Fitting an antibody to a STAS/SEC14 domain

An arginine juts from a helix of the STAS/SEC14 domain-containing protein from Oceanicaulis, a positive charge beside an oily stretch of phenylalanine and valine. That surface and its neighboring loops were the target for an antibody Fv. All structures and effects described here came from computation, and none was measured in an experiment.

The target: MPEIGVLRYNITGLETNAETEPGLVNICRRLEAEPQWTGVLFDHSQSQISYTLAEFSERVDYAIKHFPRRVKIAYVFNPQTFVVSARASKLLSSSGIQAQAFPNAKDALDYLVSTENWVRRA

The starting antibody: VH: EVQLVQSGAEVKKPGSSVKVSCKASGYTFTGNKIHWVRQAPGQGLEWIGEISLENGNKNYNQKFKDRATLTVDKSTSTAYMELSSLRSEDTAVYYCARLFVDEREMKLKTIWGQGTLVTVSS VL: DIQMTQSPSSVSASVGDRVTITCKASQGILGGVAWYQQKPGKSPKLLIYAADDRQSGVPSRFSDSGSGTDFTLTISSLQPEDFATYFCQQLGNYQLTFGGGTKVEIK

Predicted structure:
């Protein structure tokens, strides 16, 4: 989605650390090399997550260290990926990275292109 | 608002099959998966598998993979669980269940069917 | 596959007692656990999940804690309506893997 400066990753199937860790490193390299990207969308609405707490912690720590602060992160979840997506976005936000989890891609994209902090109302 | 209504109790002979239905009603876009769980008398909960109402994709507990068949009728929003080669150990209450995210509260929630007693006796 | 070991299998308690139920996962689970209450003849009911995300209408005497592999449900002051069977369920992947259950009975 280069027209709006958003890299979108549509993830399907069962997610394991072996399948997702190399992708995170490559995404961070790409964001560093290509400054036109201001948002990243991780769409987990069609996937399921299967990795350990240690693997999750390493992934979050890597993102905190390497993710450009100019870039917003949005997660799209399903019920199976909701808890993990919400936890990831909270940990990243607490570390100064703009991140939030959404039930659909439209709200996620609206967040990524917004210049303000956008919070889904309860 | 979201409801799961199951078919009625069944009495079956060993070696036969049973097909339990679960009709989903109510409005939600996320969490279009139906889980099947059984509970033998005085025992715990045992996951049989899951199926997507949207596309029919399914996953089975390995214990049941050779005997359980999950299907959907998308036009009626009805999921089906068929268990073949019945034995007395298959006597249980069979539940369908749905996990979803309440978008207003941003919380994981569950809805369970009322249960279907399947009795396998000679 | 993740296995859930729940203990104790039963507990006898009086109204007002503090009850603690534990679940141990065979490997660390990121999403934590969900805790269900089931009364005889009824479907399971989700009470609380993932570090005190309590369902609407669930009393504050129910709390959960833990991370990694070790998780607990605590009922701080048992009430007559709390006599039931409790199950943990892992939230780490697509499988609804349940613990063996803990029956809380009146003493």

Antibody residues are marked heavy or light and numbered sequentially along each chain; unmarked residues belong to the target. In the starting model, heavy CDR3 lay over F77, P79 and F82, while light L30 rested against Y51, L53, F56 and V84.

Candidate 1. Heavy T30F and heavy L108F likely made a poorer binder than the starting design. Heavy T30 had only grazed P103, whereas heavy L108, in CDR3, had leaned on P79 and F82. Neither new ring could be placed reliably. Phenylalanine may have been too bulky for the leucine's spot, though either mutation could have been responsible.

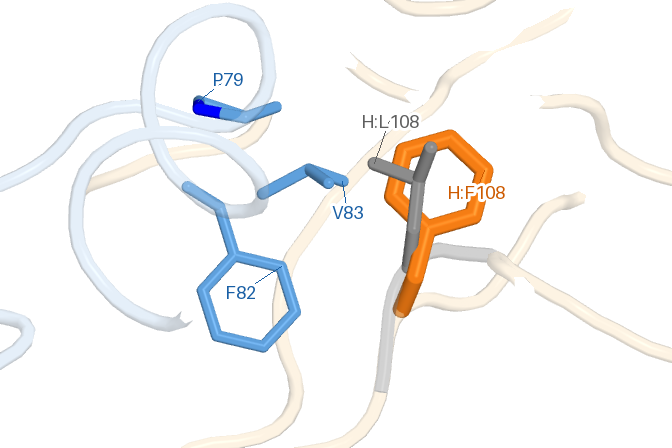
Heavy L108F near P79, F82 and V83, with the old side chain gray, the new one orange and target residues blue. Throughout, dashed lines are the polar contacts of just the one model drawn; the description keeps to bonds found in a majority of the models.

Candidate 2. The antibody bearing light G28V, light L30Y and light Y49R was predicted to stick far worse than the best design so far. Light G28 had made no lasting contact, but light L30 had occupied the hydrophobic patch around L53, and light Y49, in the framework, had covered V83. The new pose was uncertain. Bringing a hydroxyl and a charge to these oily surfaces was plausibly costly.

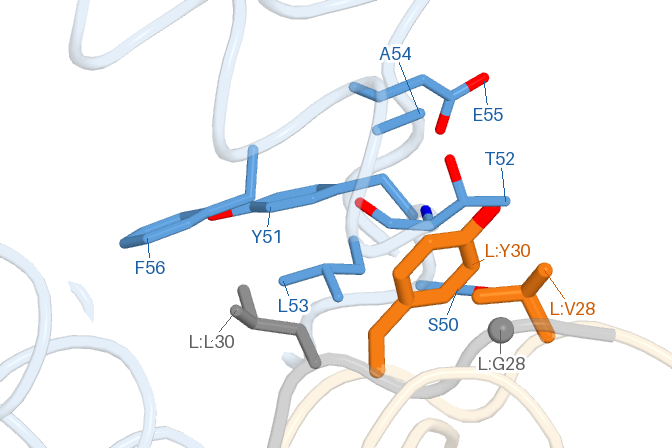
Light L30Y and light G28V, laid onto the earlier pose beside target residues S50 through F56.

Candidate 3. The expected effect of light L30F and light Y94F on affinity was about nil. Light F30 kept L53, F56 and V84, gave up Y51, and reached R87, A88 and L91, with a backbone hydrogen bond to R87. Light F94 held Q48 and added L14. Elsewhere, light L91 met V83 while heavy L108 left P79. The gains and losses apparently canceled, and the starting design stayed.

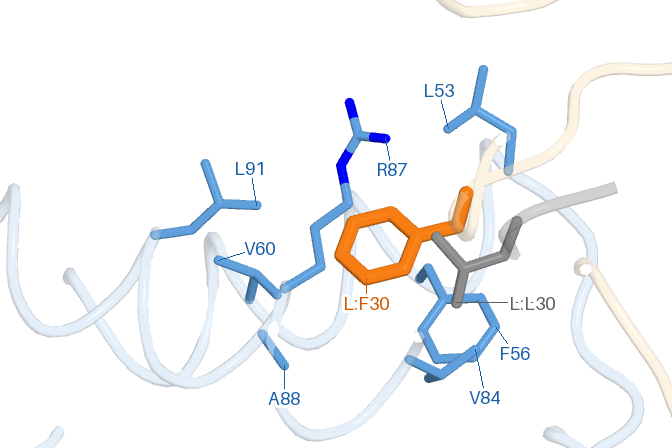
Light L30F among L53, F56, V84, R87, A88 and L91.

Candidate 4. Heavy K107W and light N93K rendered the modelled antibody less sticky. The original residues had merely brushed F82 and Q80, respectively, and their replacements had no dependable placement. With so little contact to lose, the drop went unexplained.

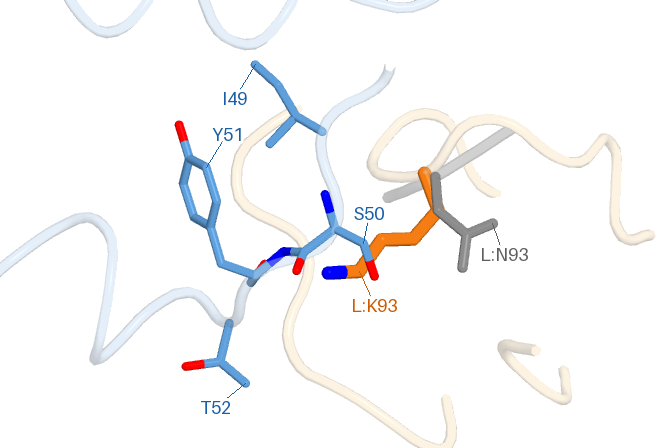
Light N93K, laid onto the earlier pose near I49, S50, Y51 and T52.

Candidate 5. With heavy F100D and heavy V101L, computed affinity was lower than that of the best design so far. Heavy F100 had skimmed P79, and heavy V101 had nestled against the rings of F77 and F82. No clear pose emerged. A new charge beside this nonpolar patch, or a longer side chain within it, may have unsettled the loop.

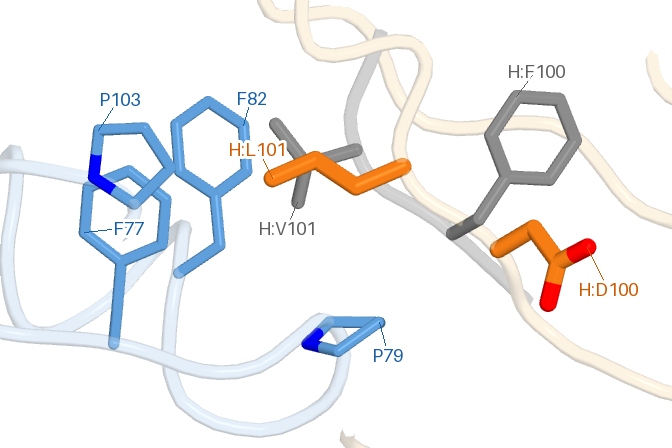
Heavy V101L and heavy F100D with F77, P79, F82 and P103.

Candidate 6. Light L30Y with light Y94T was strongly unfavorable for predicted binding. The model could not settle on a pose, but threonine removed the ring that had lain against Q48. Both large drops so far shared light L30Y. Since phenylalanine had been tolerated there, tyrosine's hydroxyl was a reasonable suspect: burying one without a hydrogen-bond partner costs energy.

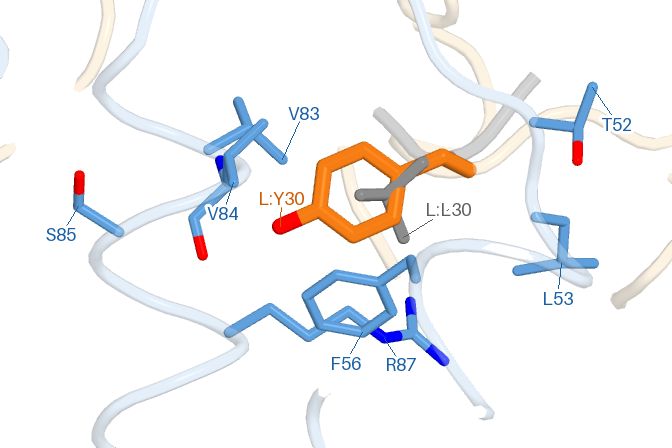
Light L30Y among T52, L53, F56, V83, V84 and R87.

Candidate 7. Light G28W and light Y94H likely gave a poorer binder than the best design so far. Their new contacts could not be established. Histidine may have covered Q48 less well than tyrosine, or light CDR1 may have needed its flexible glycine even though that residue had no steady hold on the target.

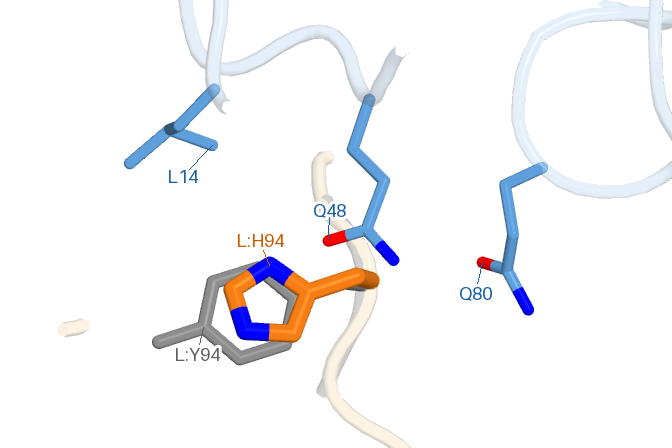
Light Y94H, laid onto the earlier pose near L14, Q48 and Q80.

Candidate 8. The antibody bearing heavy K33Y and heavy R104E was predicted to stick about as well as the best design so far. Heavy Y33 reached Q48 and Q80, where the lysine had found no steady partner, and heavy N59 gained a hydrogen bond to Q48. Heavy E104 lost the arginine's faint touch on R121. The added contacts brought no evident benefit, and neither mutation was kept.

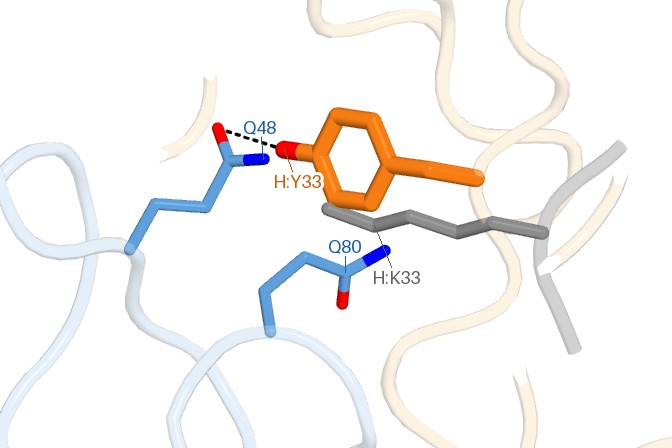
Heavy K33Y beside Q48 and Q80.

Candidate 9. The computed effect of heavy G31I, heavy E50N and light G92R on affinity was detrimental. Heavy G31 had grazed P79, light G92 had grazed I49, and heavy E50 had lacked a consistent partner. The resulting pose was unreliable. Arginine may have suited the nonpolar I49 poorly, but the three mutations could not be separated.

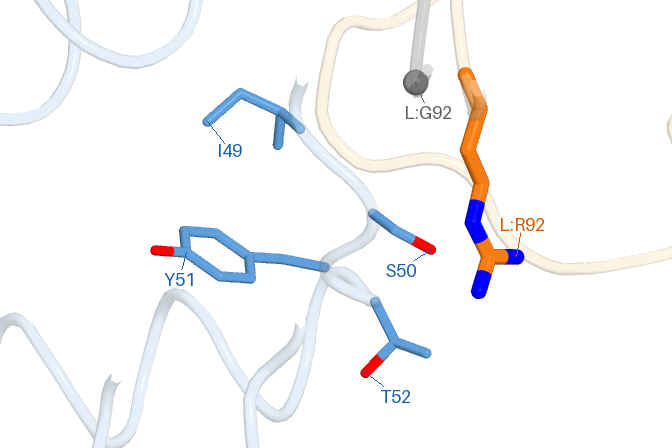
Light G92R beside I49, S50, Y51 and T52.

Candidate 10. Heavy E103Q and heavy K107W left the antibody less sticky in the prediction. Heavy E103 had rested on P103 and formed a salt bridge with R120, which neutral glutamine cannot do. That loss might have mattered, but the new arrangement was unclear, and the bulky heavy W107 near F82 had also featured in candidate 4.

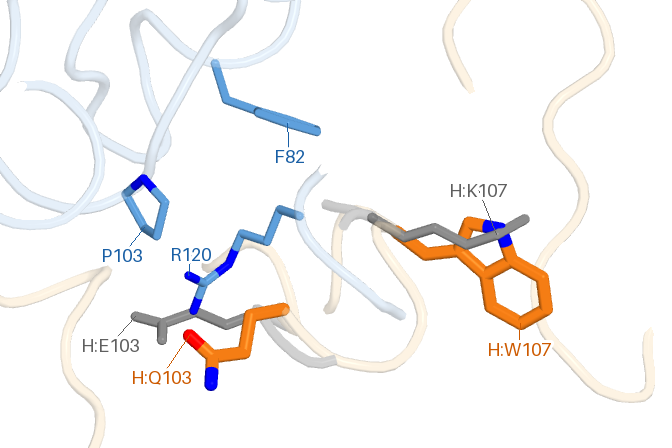
Heavy E103Q and heavy K107W, laid onto the earlier pose with F82, P103 and R120.

Candidate 11. With heavy M106I and light G92F, modelled affinity was lower than that of the best design so far. Heavy M106 had stretched across F77, F82 and R120, while light G92 had hardly met I49. Neither replacement could be positioned with confidence. A shorter, branched isoleucine may have lacked methionine's flexible reach, though this pair alone could not assign the blame.

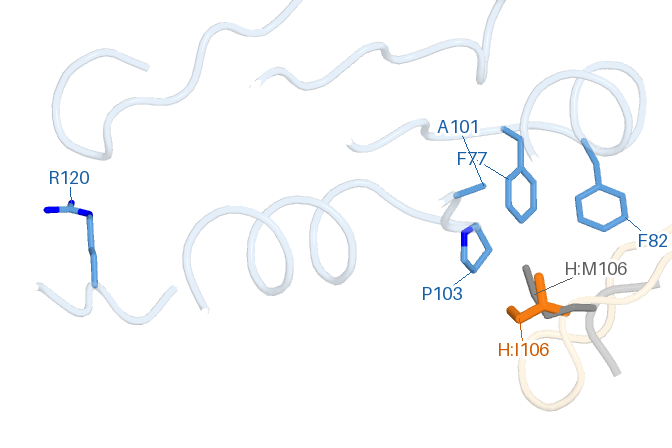
Heavy M106I among F77, F82, A101, P103 and R120.

Candidate 12. Heavy K107M, light L30I and light N93H were together favorable for predicted binding. Light I30 retained the leucine's partners, adding T52 and a backbone hydrogen bond to R87. Light H93 settled against S50, as did light Y94, whose backbone now hydrogen-bonded to that of I49. Heavy N59 gained a hydrogen bond to Q48, while heavy M107 still only brushed F82. Closer seating of the light loops seemed the likeliest explanation, and all three mutations were carried forward.

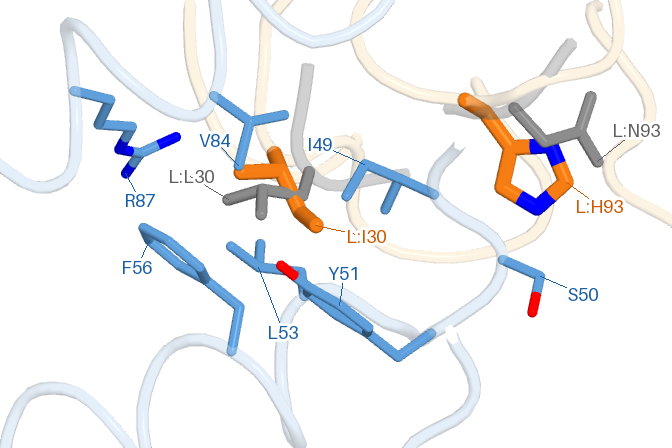
Light L30I and light N93H with I49, S50, Y51, L53, F56, V84 and R87.

Candidate 13. Heavy L99W and light G92F likely made a better binder than candidate 12. Heavy W99 skimmed P79, as the leucine had. Light F92, however, replaced glycine's glancing contacts with packing against I49, Y51, T52, L53 and V84, suggesting that the ring filled a largely hydrophobic gap. Light I30 traded Y51 for packing against R87, light Y94 closed onto I49, heavy E50 moved its hydrogen bond from Q48 to Q80, and heavy L108 left F82. Candidate 11 had also carried light G92F, so its decline may have reflected heavy M106I or the earlier light loops. Both new mutations were kept.

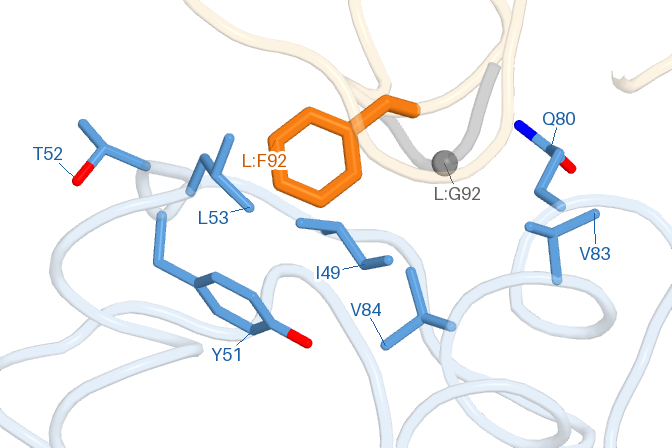
Light G92F among I49, Y51, T52, L53, Q80, V83 and V84.

Candidate 14. The antibody bearing light Q27S and light G31D was predicted to stick better than candidate 13. Light S27 gave up a marginal contact with T52. Light D31 pressed against V83, which the glycine had scarcely reached, and formed a salt bridge with R87. That charge pairing was a plausible source of the gain, although it was not tested alone. Both mutations were retained.

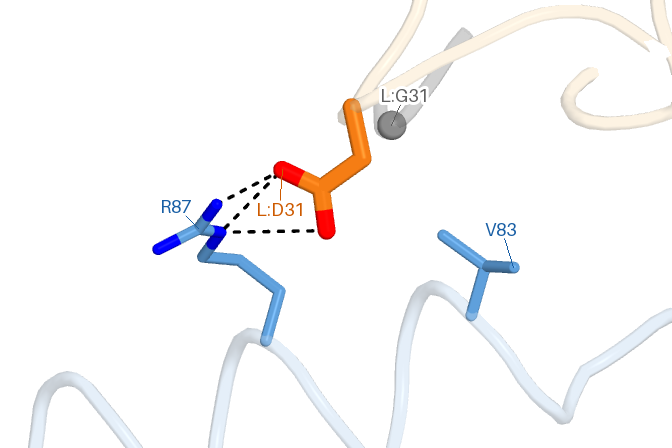
Light G31D beside V83 and R87.

Candidate 14 was the best overall, carrying heavy L99W and K107M with light Q27S, L30I, G31D, G92F and N93H. It was predicted to bind far better than the start, with moderate confidence in the modelled interface.

Its sequence: VH: EVQLVQSGAEVKKPGSSVKVSCKASGYTFTGNKIHWVRQAPGQGLEWIGEISLENGNKNYNQKFKDRATLTVDKSTSTAYMELSSLRSEDTAVYYCARWFVDEREMMLKTIWGQGTLVTVSS VL: DIQMTQSPSSVSASVGDRVTITCKASSGIIDGVAWYQQKPGKSPKLLIYAADDRQSGVPSRFSDSGSGTDFTLTISSLQPEDFATYFCQQLFHYQLTFGGGTKVEIK

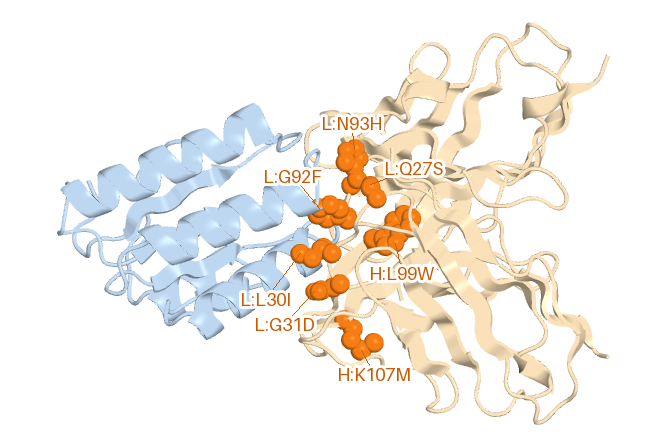
The final complex, with the target pale blue, the antibody pale orange and side chains that differ from the start as orange spheres.

On the light chain, the predictions favored hydrophobic side chains around L53, F56 and V84, supplied by light I30 and light F92, with acidic light D31 facing R87. Rings completed that side: light Y49 on V83, light H93 on S50, and light Y94 along Q48 to S50. On the heavy chain, they favored keeping nonpolar heavy V101, heavy M106 and heavy L108 over the patch of F77, P79 and F82, with polar heavy E50 and heavy N59 hydrogen-bonding to Q80 and Q48. Heavy E103 still lay against P103, though without its original salt bridge.

The clearest thing to avoid was tyrosine at light 30. The predictions also leaned against tryptophan at heavy 107, threonine or histidine at light 94, and reshaping the hydrophobic contacts of heavy CDR3. Each of these preferences was inferred from mutations made in combination.